# Shaping a nanobody against a Streptomyces DUF4259 protein

The target was a DUF4259 domain-containing protein from Streptomyces, possibly a single domain of it. Its site combined helical surfaces rich in alanine, leucine and histidine with neighbouring loops, and included charged side chains.

Target sequence: MHEEIAERVWEAVGRWVEGRREESVQILATLSETQTPSMMYGVALGIATVAKAALTKMHGSHGHACFWGIRTADGSRPEDTVPPHHLFAARFIAAYLNDDTDTTLALYDAAYRSDDPDLWPACMHTLLAATGEAVIAATPGADR

Starting nanobody: EVQLVESGGGLVQAGGSLRLSCVASGIGSNIFWMAWYRQPPGNERDWVATITGNLPEYADSVKGRFTVSRDNAKNTLYLQMNSLEPEDTATYYCWDALKEIWGQGTLVTVSS

Here is the predicted structure of the unmutated complex.
């Protein structure tokens, strides 16, 4: 793992938490321009690591009581109308919370290989935004 | 086990307003990434709005008329629906994106 990439991930999340969303997104965009697709999977995992820490703090470690994502038997029906980048980000984080790295890789590959050239960038942006919001929500104090 | 229960549906005249609630209960039920969907009679479920933390997003058909919000103290998700139209008639469901669980739904009927 590249220490420089980890530091930029932390910085991107920090900018989001500070309300500097455009700066946060720009850090992610710069990584996308300078890193290979394989390295950008590492960026996605780095972002999910931050999300996991925040969501764990927010919900506590409930062992088997905390339930993260179930793939329904034919789970494409109502979920086909969910914005696909939201569905990606939620499922990526849920899989990461479950330590299911086969699923995180499969989700990433599907987004990256999509015929829609806008999907993968939207997926990465949504992952960052959701993570930043998770950190905000896990901070002691009142929601605004 | 986490459960979601919607309420607040009913019959309302076109142009009217209604507020739906979705209460989450159970261990680990803290709401964070929630959405509202609606299923018009005889049709598929359509996305209405999502709130991630305090970041809302809306379907084009409801922008400016509907507002999604949450109250952490009550562990409750809200949907404020204003300027209701007959095409808003549907069963409204809340959904937790990270747990992929649905509520049972609450019926909204908008009469002309």
């Amino acid at each position: 793992m590249h220490e420089e990439i980890a530091e930029r991930v932390w910085e991107a999340v920090g900018r989001w938490v500070e309300g500097r969303r455009e700066e946060s997104v720009q850090i992610l965009a710069t990584l996308s321009e300078t890193q290979t697709p394989s390295m950008m999977y590492g960026v996605a995992l780095g972002i999910a690591t931050v999300a996991k820490a925040a969501l764990t703090k927010m919900h506590g470690s409930h062992g088997h009581a905390c339930f993260w994502g179930i793939r329904t038997a034919d789970g494409s029906r109502p979920e086909d109308t969910v914005p696909p980048h939201h569905l990606f980000a939620a499922r990526f984080i849920a899989a990461y919370l479950n330590d299911d790295t086969d699923t995180t890789l499969a989700l990433y590959d599907a987004a990256y290989r999509s015929d829609d050239p806008d999907l993968w960038p939207a997926c990465m942006h949504t992952l960052l935004a959701a993570t930043g919001e998770a950190v905000i929500a896990a901070t002691p104090g009142a929601d605004r | 086990e986490v459960q979601l229960v919607e309420s607040g549906g009913g019959l309302v005249q076109a142009g009217g307003s209604l507020r739906l609630s979705c209460v989450a209960s159970g261990i680990g039920s803290n709401i964070f990434w929630m959405a509202w969907y609606r299923q018009p009679p005889g049709n598929e479920r359509d996305w209405v709005a999502t709130i991630t933390g305090n970041l809302p997003e809306y379907a084009d058909s409801v922008k400016g008329r509907f507002t999604v919000s949450r109250d952490n103290a009550k562990n409750t998700l809200y949907l404020q629906m204003n300027s209701l139209e007959p095409e808003d008639t549907a069963t409204y469901y809340c959904w937790d994106a990270l747990k992929e669980i649905w509520g049972q739904g609450t019926l909204v009927t908008v009469s002309s």

Numbering is sequential along each chain and follows no antibody scheme, and the CDRs are the nanobody's binding loops. All structures and outcomes here were computed, and none was measured.

## Candidate 1: I101P

The binder bearing I101P was predicted to stick to the target less well than the starting design. Ile101, in CDR3, had no steady target contact, yet the variant could not be docked with confidence. Lost contacts did not explain this, though proline may have constrained the loop's backbone.

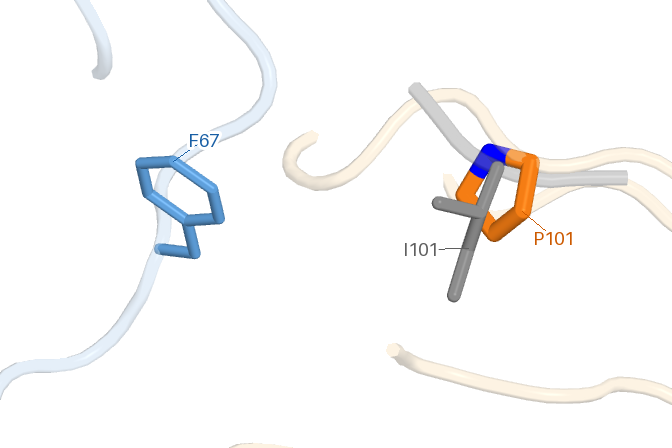
I101P is shown with target Phe67, with the old side chain gray, the new one orange and the target blue. Only one of the repeated predictions is pictured each time, with dashes for its possible hydrogen bonds; the text counts only contacts that most of the models share.

## Candidate 2: G53S

When G53S was set against the best design so far, its predicted binding was far inferior. Gly53, in CDR2, only grazed target Glu133, and the serine variant had no reliable pose. The turn may need glycine's small size or backbone freedom.

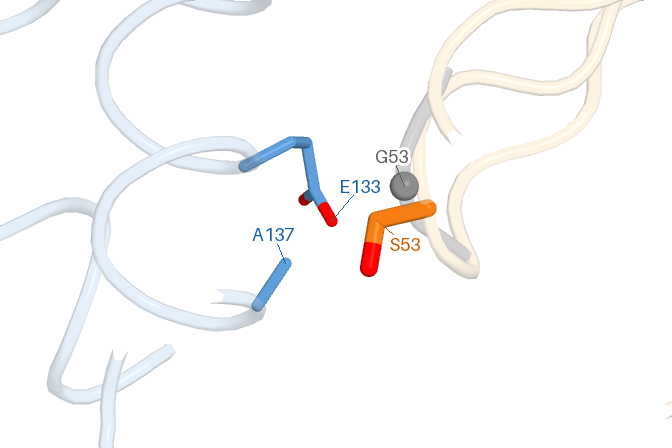
G53S is shown with target Glu133 and Ala137.

## Candidate 3: K99R

The binder was altered by K99R, and its modelled grip stayed about the same. Both side chains at this CDR3 position merely brushed target His59 and the loop around Trp68. Keeping the charge at such a marginal contact apparently mattered little, and Lys99 remained.

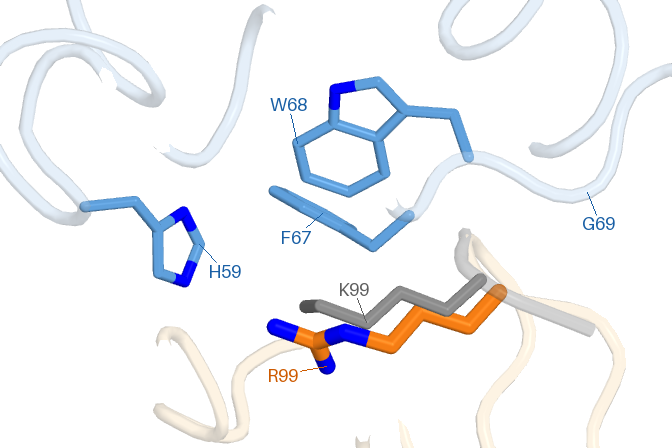
K99R is shown with target His59, Phe67, Trp68 and Gly69.

## Candidate 4: I27Q + F32M + T52H + L98Q

Against the target, I27Q + F32M + T52H + L98Q was predicted to perform far worse than the best design so far. In CDR1, Ile27 had touched target His62, and Phe32 had nestled among target Leu55, Met58, Glu133, Ala134 and Ala137. Thr52 in CDR2 had met target Ala130, and Leu98 in CDR3 had filled a hydrophobic patch. No dependable pose emerged, perhaps because so much nonpolar packing was disturbed together.

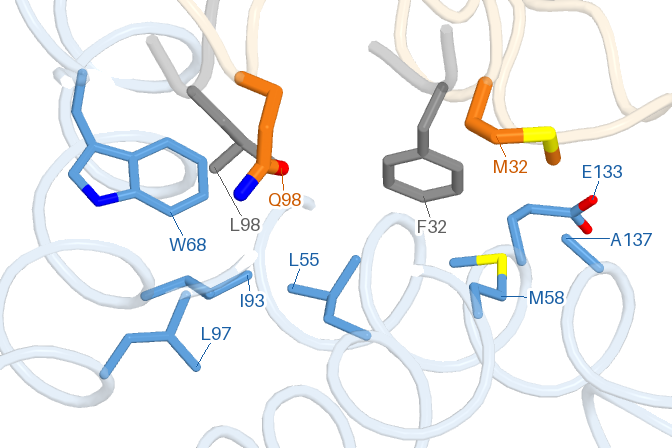
F32M and L98Q are shown with target residues including Leu55, Met58, Trp68 and Ile93.

## Candidate 5: N30Y + G53R + N54K + L55M

The binder bearing N30Y + G53R + N54K + L55M was expected to stick far less well than the best design so far. Asn30, in CDR1, had hydrogen-bonded to target Met58 and His59, while binder residues 53 to 55 had lain against target Glu133. Despite adding positive charge near that acid, the variant had no trustworthy placement. Losing Gly53 again was one plausible cause.

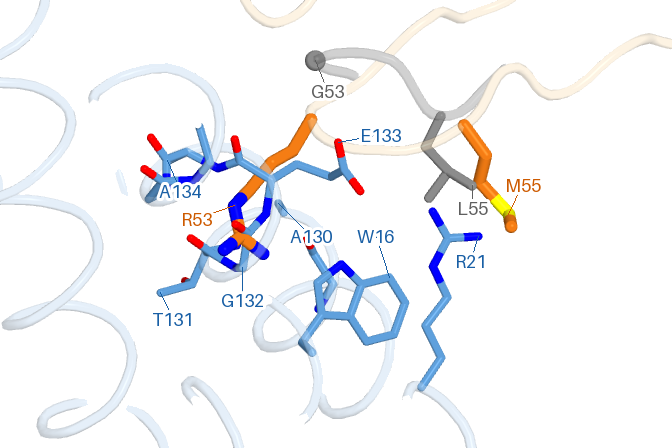
G53R and L55M, overlaid on the earlier design's pose, are shown with target Trp16, Arg21 and Ala129 through Ile136.

## Candidate 6: L55Y

Set against the best design so far, L55Y had inferior predicted binding. The binder's Leu55, in CDR2, had rested on target Glu133. The tyrosine variant's position was uncertain, and the contacts offered no explanation.

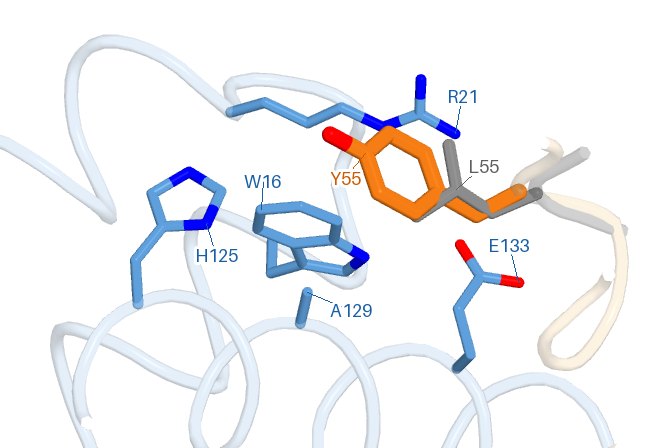
L55Y is shown with target Trp16, Arg21, His125, Ala129 and Glu133.

## Candidate 7: E100W

Altering the binder by E100W greatly loosened its predicted grip. Glu100, in CDR3, had touched target Gly69 and formed a salt bridge with target Arg91. Tryptophan is bulky and cannot supply that charge pairing, which may be why no convincing pose was found.

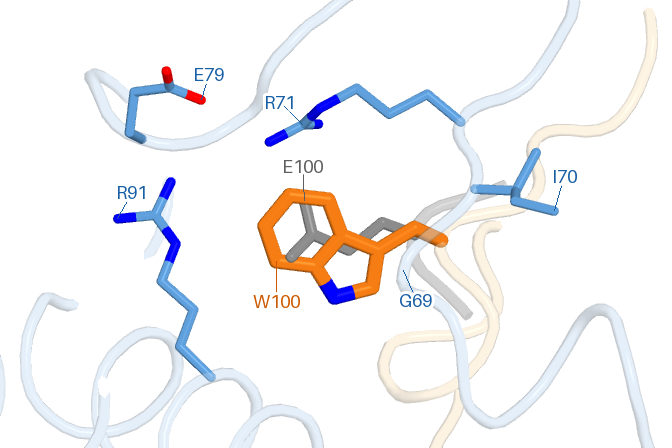
E100W is shown with target Gly69, Ile70, Arg71, Glu79 and Arg91.

## Candidate 8: L98Q

The L98Q variant performed far worse in the model than the best design so far. Leu98 had packed against target Leu55, Trp68, Ala90 and Ile93, with its backbone hydrogen-bonded to that of target Gly69. Glutamine alone was enough to leave the pose unsettled, probably because its amide is costly to bury in so greasy a pocket.

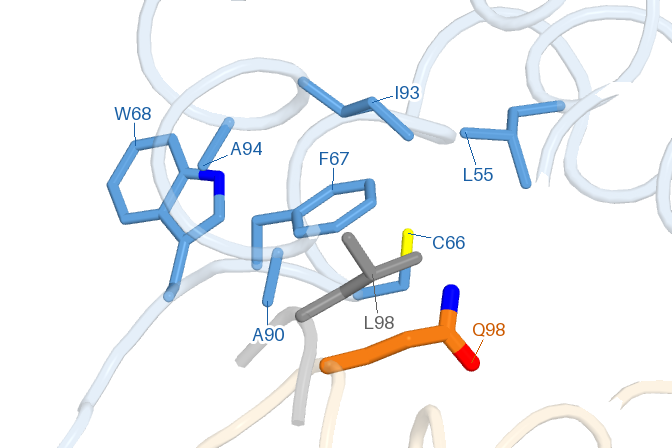
L98Q is shown with target residues including Leu55, Trp68, Ala90 and Ile93.

## Candidate 9: T52V + L55W + W95Y + L98Y

The binder bearing T52V + L55W + W95Y + L98Y was predicted to stick about as well as the best design so far. Val52 added target Glu133 to its Ala130 contact, and Trp55 spread onto target Trp16, Arg21 and Ala129. Tyr95, in CDR3, met target Val82 as tryptophan had. Tyr98 kept target Ala90 and gained Phe67 but lost leucine's other contacts, and CDR1 also lost some.

Gains and losses may have cancelled, and none of these substitutions was kept. The tolerance of Trp55 suggested that bulk alone had not been the problem with L55Y.

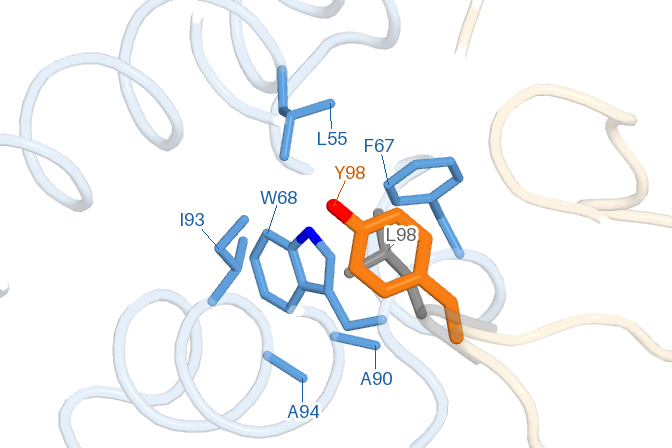
L98Y is shown with target Leu55, Phe67, Trp68, Ala90, Ile93 and Ala94.

## Candidate 10: N30I

Compared with the best design so far, N30I showed superior predicted binding. Isoleucine gave up asparagine's hydrogen bonds to target His59 and the Met58 backbone, and packed against both residues instead. Hydrogen bonds at an interface's edge compete with water, so nonpolar contact may have been worth more here. N30I was carried forward.

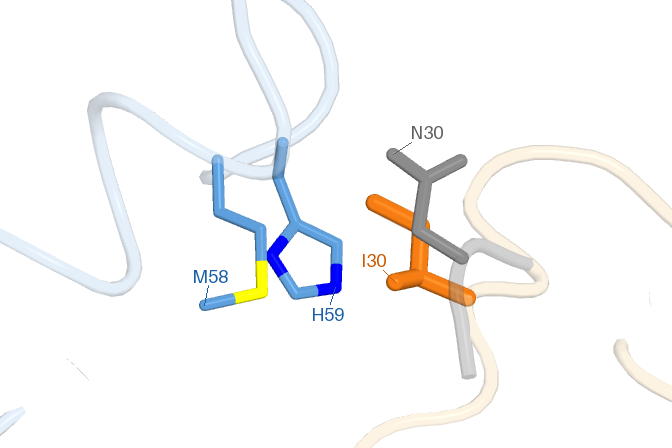
N30I is shown with target Met58 and His59.

## Candidate 11: G53S

The binder, now carrying Ile30, was altered by G53S, and its computed grip was greatly loosened. Glycine's light touch on target Glu133 again gave way to an uncertain pose, reinforcing the inference that this turn depends on glycine.

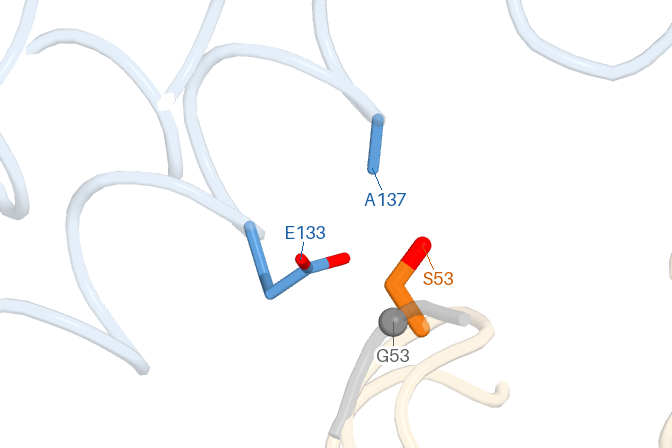
G53S is shown with target Glu133 and Ala137.

## Candidate 12: F32W + W33V + W95R + E100W

Against the target, F32W + W33V + W95R + E100W was expected to perform far worse than the best design so far. It enlarged the well-packed Phe32 and shrank its CDR1 neighbour Trp33, which had covered target Ala89, Ala90, Thr126 and Ala130. It also put a charge where Trp95 had met target Val82, and removed the acid paired with target Arg91. No credible pose resulted. E100W had been damaging alone, so the others could not be judged separately.

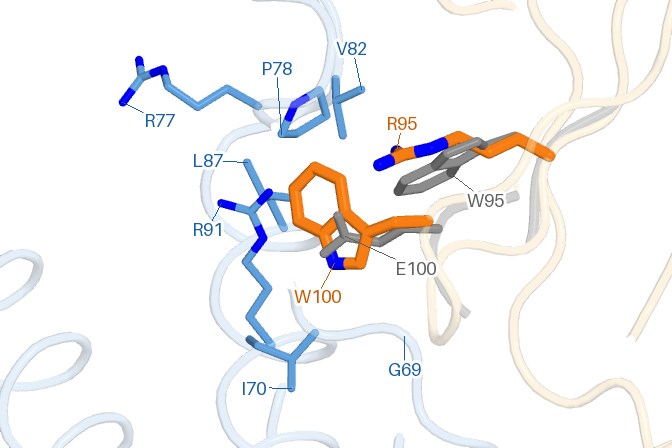
E100W and W95R, overlaid on the earlier design's pose, are shown with target residues including Pro78, Val82, Leu87 and Arg91.

## Candidate 13: A97L

The binder bearing A97L was predicted to stick better than the best design so far. Ala97, in CDR3, had scarcely reached target Ala90, whereas leucine packed on both Ala90 and His86, probably filling spare space against that helix. Nearby contacts shifted too, with binder Trp33 reaching target Ile93. A97L joined N30I.

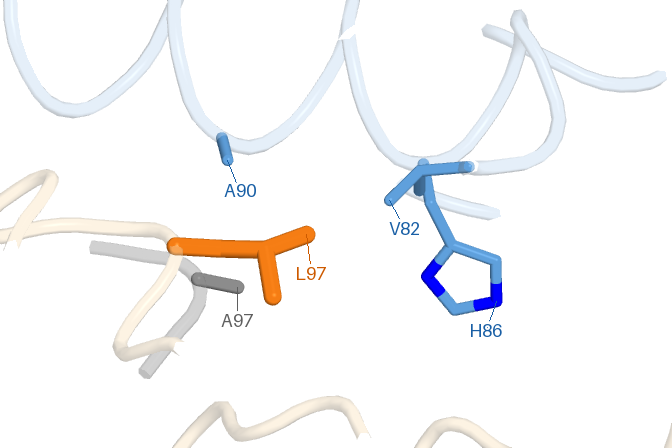
A97L is shown with target Val82, His86 and Ala90.

## Candidate 14: W33F + T52M + N54E + L55R

Set against the best design so far, W33F + T52M + N54E + L55R had superior modelled binding. Phe33 kept tryptophan's contacts with target Ala89, Ala90 and Ala130, lost Ile93, and packed on His86 instead of hydrogen-bonding to it. Met52 reached beyond target Ala130 to Thr126 and Glu133.

Glu54 lost the backbone hydrogen bond that Asn54 had made to target Glu133. Arg55, however, formed a salt bridge with that acid, despite lying near the like-charged target Arg21. Broader packing and charge pairing may both have helped, but no substitution could be credited alone. All four were carried forward.

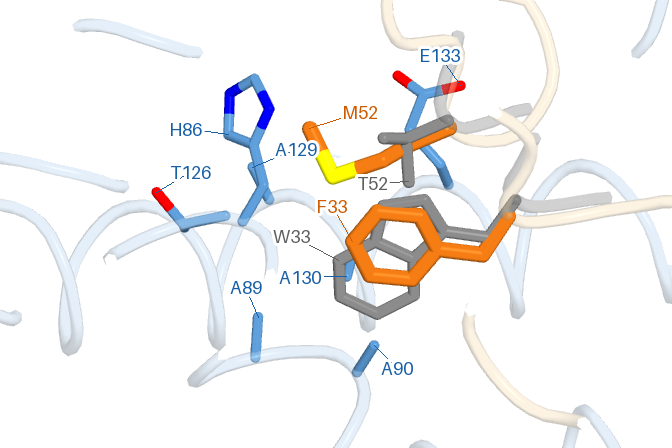
W33F and T52M are shown with target residues including His86, Ala89, Ala90, Thr126 and Ala130.

## Candidate 15: F32N + G53N + L98W + E100D

Altering the binder by F32N + G53N + L98W + E100D sharply loosened its predicted grip. Asn32 traded phenylalanine's broad packing for a hydrogen bond to target His59, and Asn53 hydrogen-bonded to target Glu133. Trp98 still filled leucine's pocket but lost the backbone bond to target Gly69. Asp100 paired with target Arg71 and Arg77 instead of Arg91. The new polar contacts apparently could not compensate, with the loss of Phe32 and Gly53 among the likely causes.

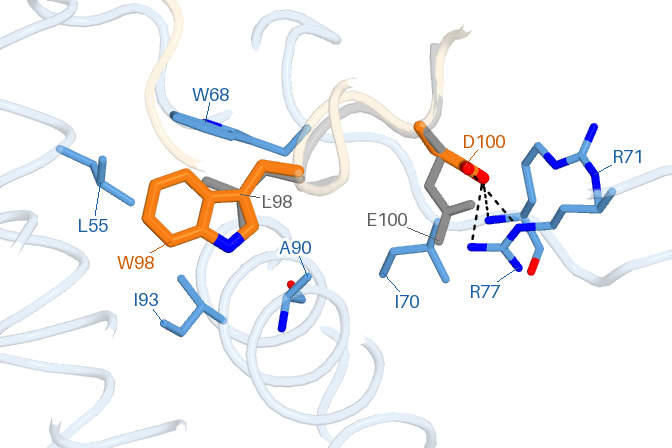
L98W and E100D are shown with target residues including Trp68, Arg71, Arg77, Ala90 and Ile93.

## Candidate 16: M52V

The M52V variant was predicted to perform on par with the best design so far. Valine kept methionine's contacts with target Ala130 and Glu133 but fell short of Thr126, suggesting that the extra reach was dispensable. Met52 remained.

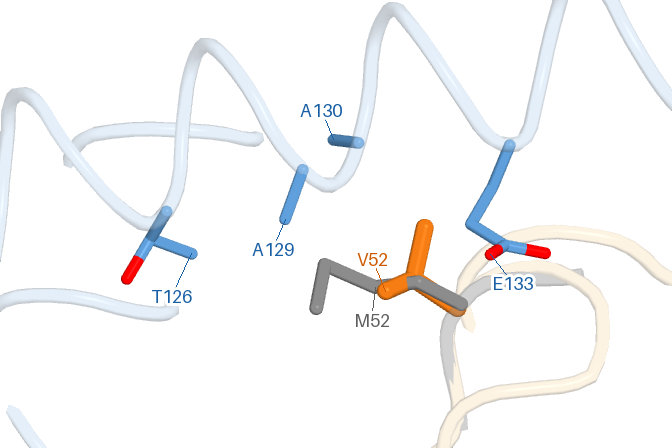
M52V is shown with target Thr126, Ala129, Ala130 and Glu133.

## The final design

The best design overall was candidate 14, carrying N30I + W33F + T52M + N54E + L55R + A97L. Its interface was modelled with confidence, and its predicted binding was far better than at the start.

Final sequence: EVQLVESGGGLVQAGGSLRLSCVASGIGSIIFFMAWYRQPPGNERDWVATIMGERPEYADSVKGRFTVSRDNAKNTLYLQMNSLEPEDTATYYCWDLLKEIWGQGTLVTVSS

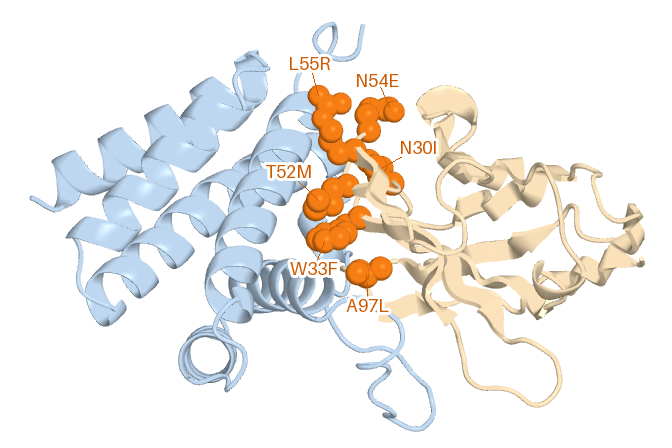
The final complex is shown with the target pale blue, the binder pale orange and the changed side chains as orange spheres.

## What this target wants from a binder

The predictions favored a largely nonpolar core. Binder Leu98 occupied the pocket of target Leu55, Trp68, Ala90 and Ile93, while Phe32 lay between target Met58 and Ala134. An aromatic residue at binder position 33 covered the helical alanines. The clearest single gains came from aliphatic side chains: Ile30 against target Met58 and His59, and Leu97 against target His86 and Ala90. Position 52 accepted methionine or valine.

Around this core, the favored design paired binder Glu100 with target Arg91 and binder Arg55 with target Glu133, although Arg55 was never tested alone. The predictions argued against replacing Gly53, making position 98 a polar amide, or introducing Trp100, Pro101 or Tyr55. Giving up core packing for extra hydrogen bonds also looked a poor trade.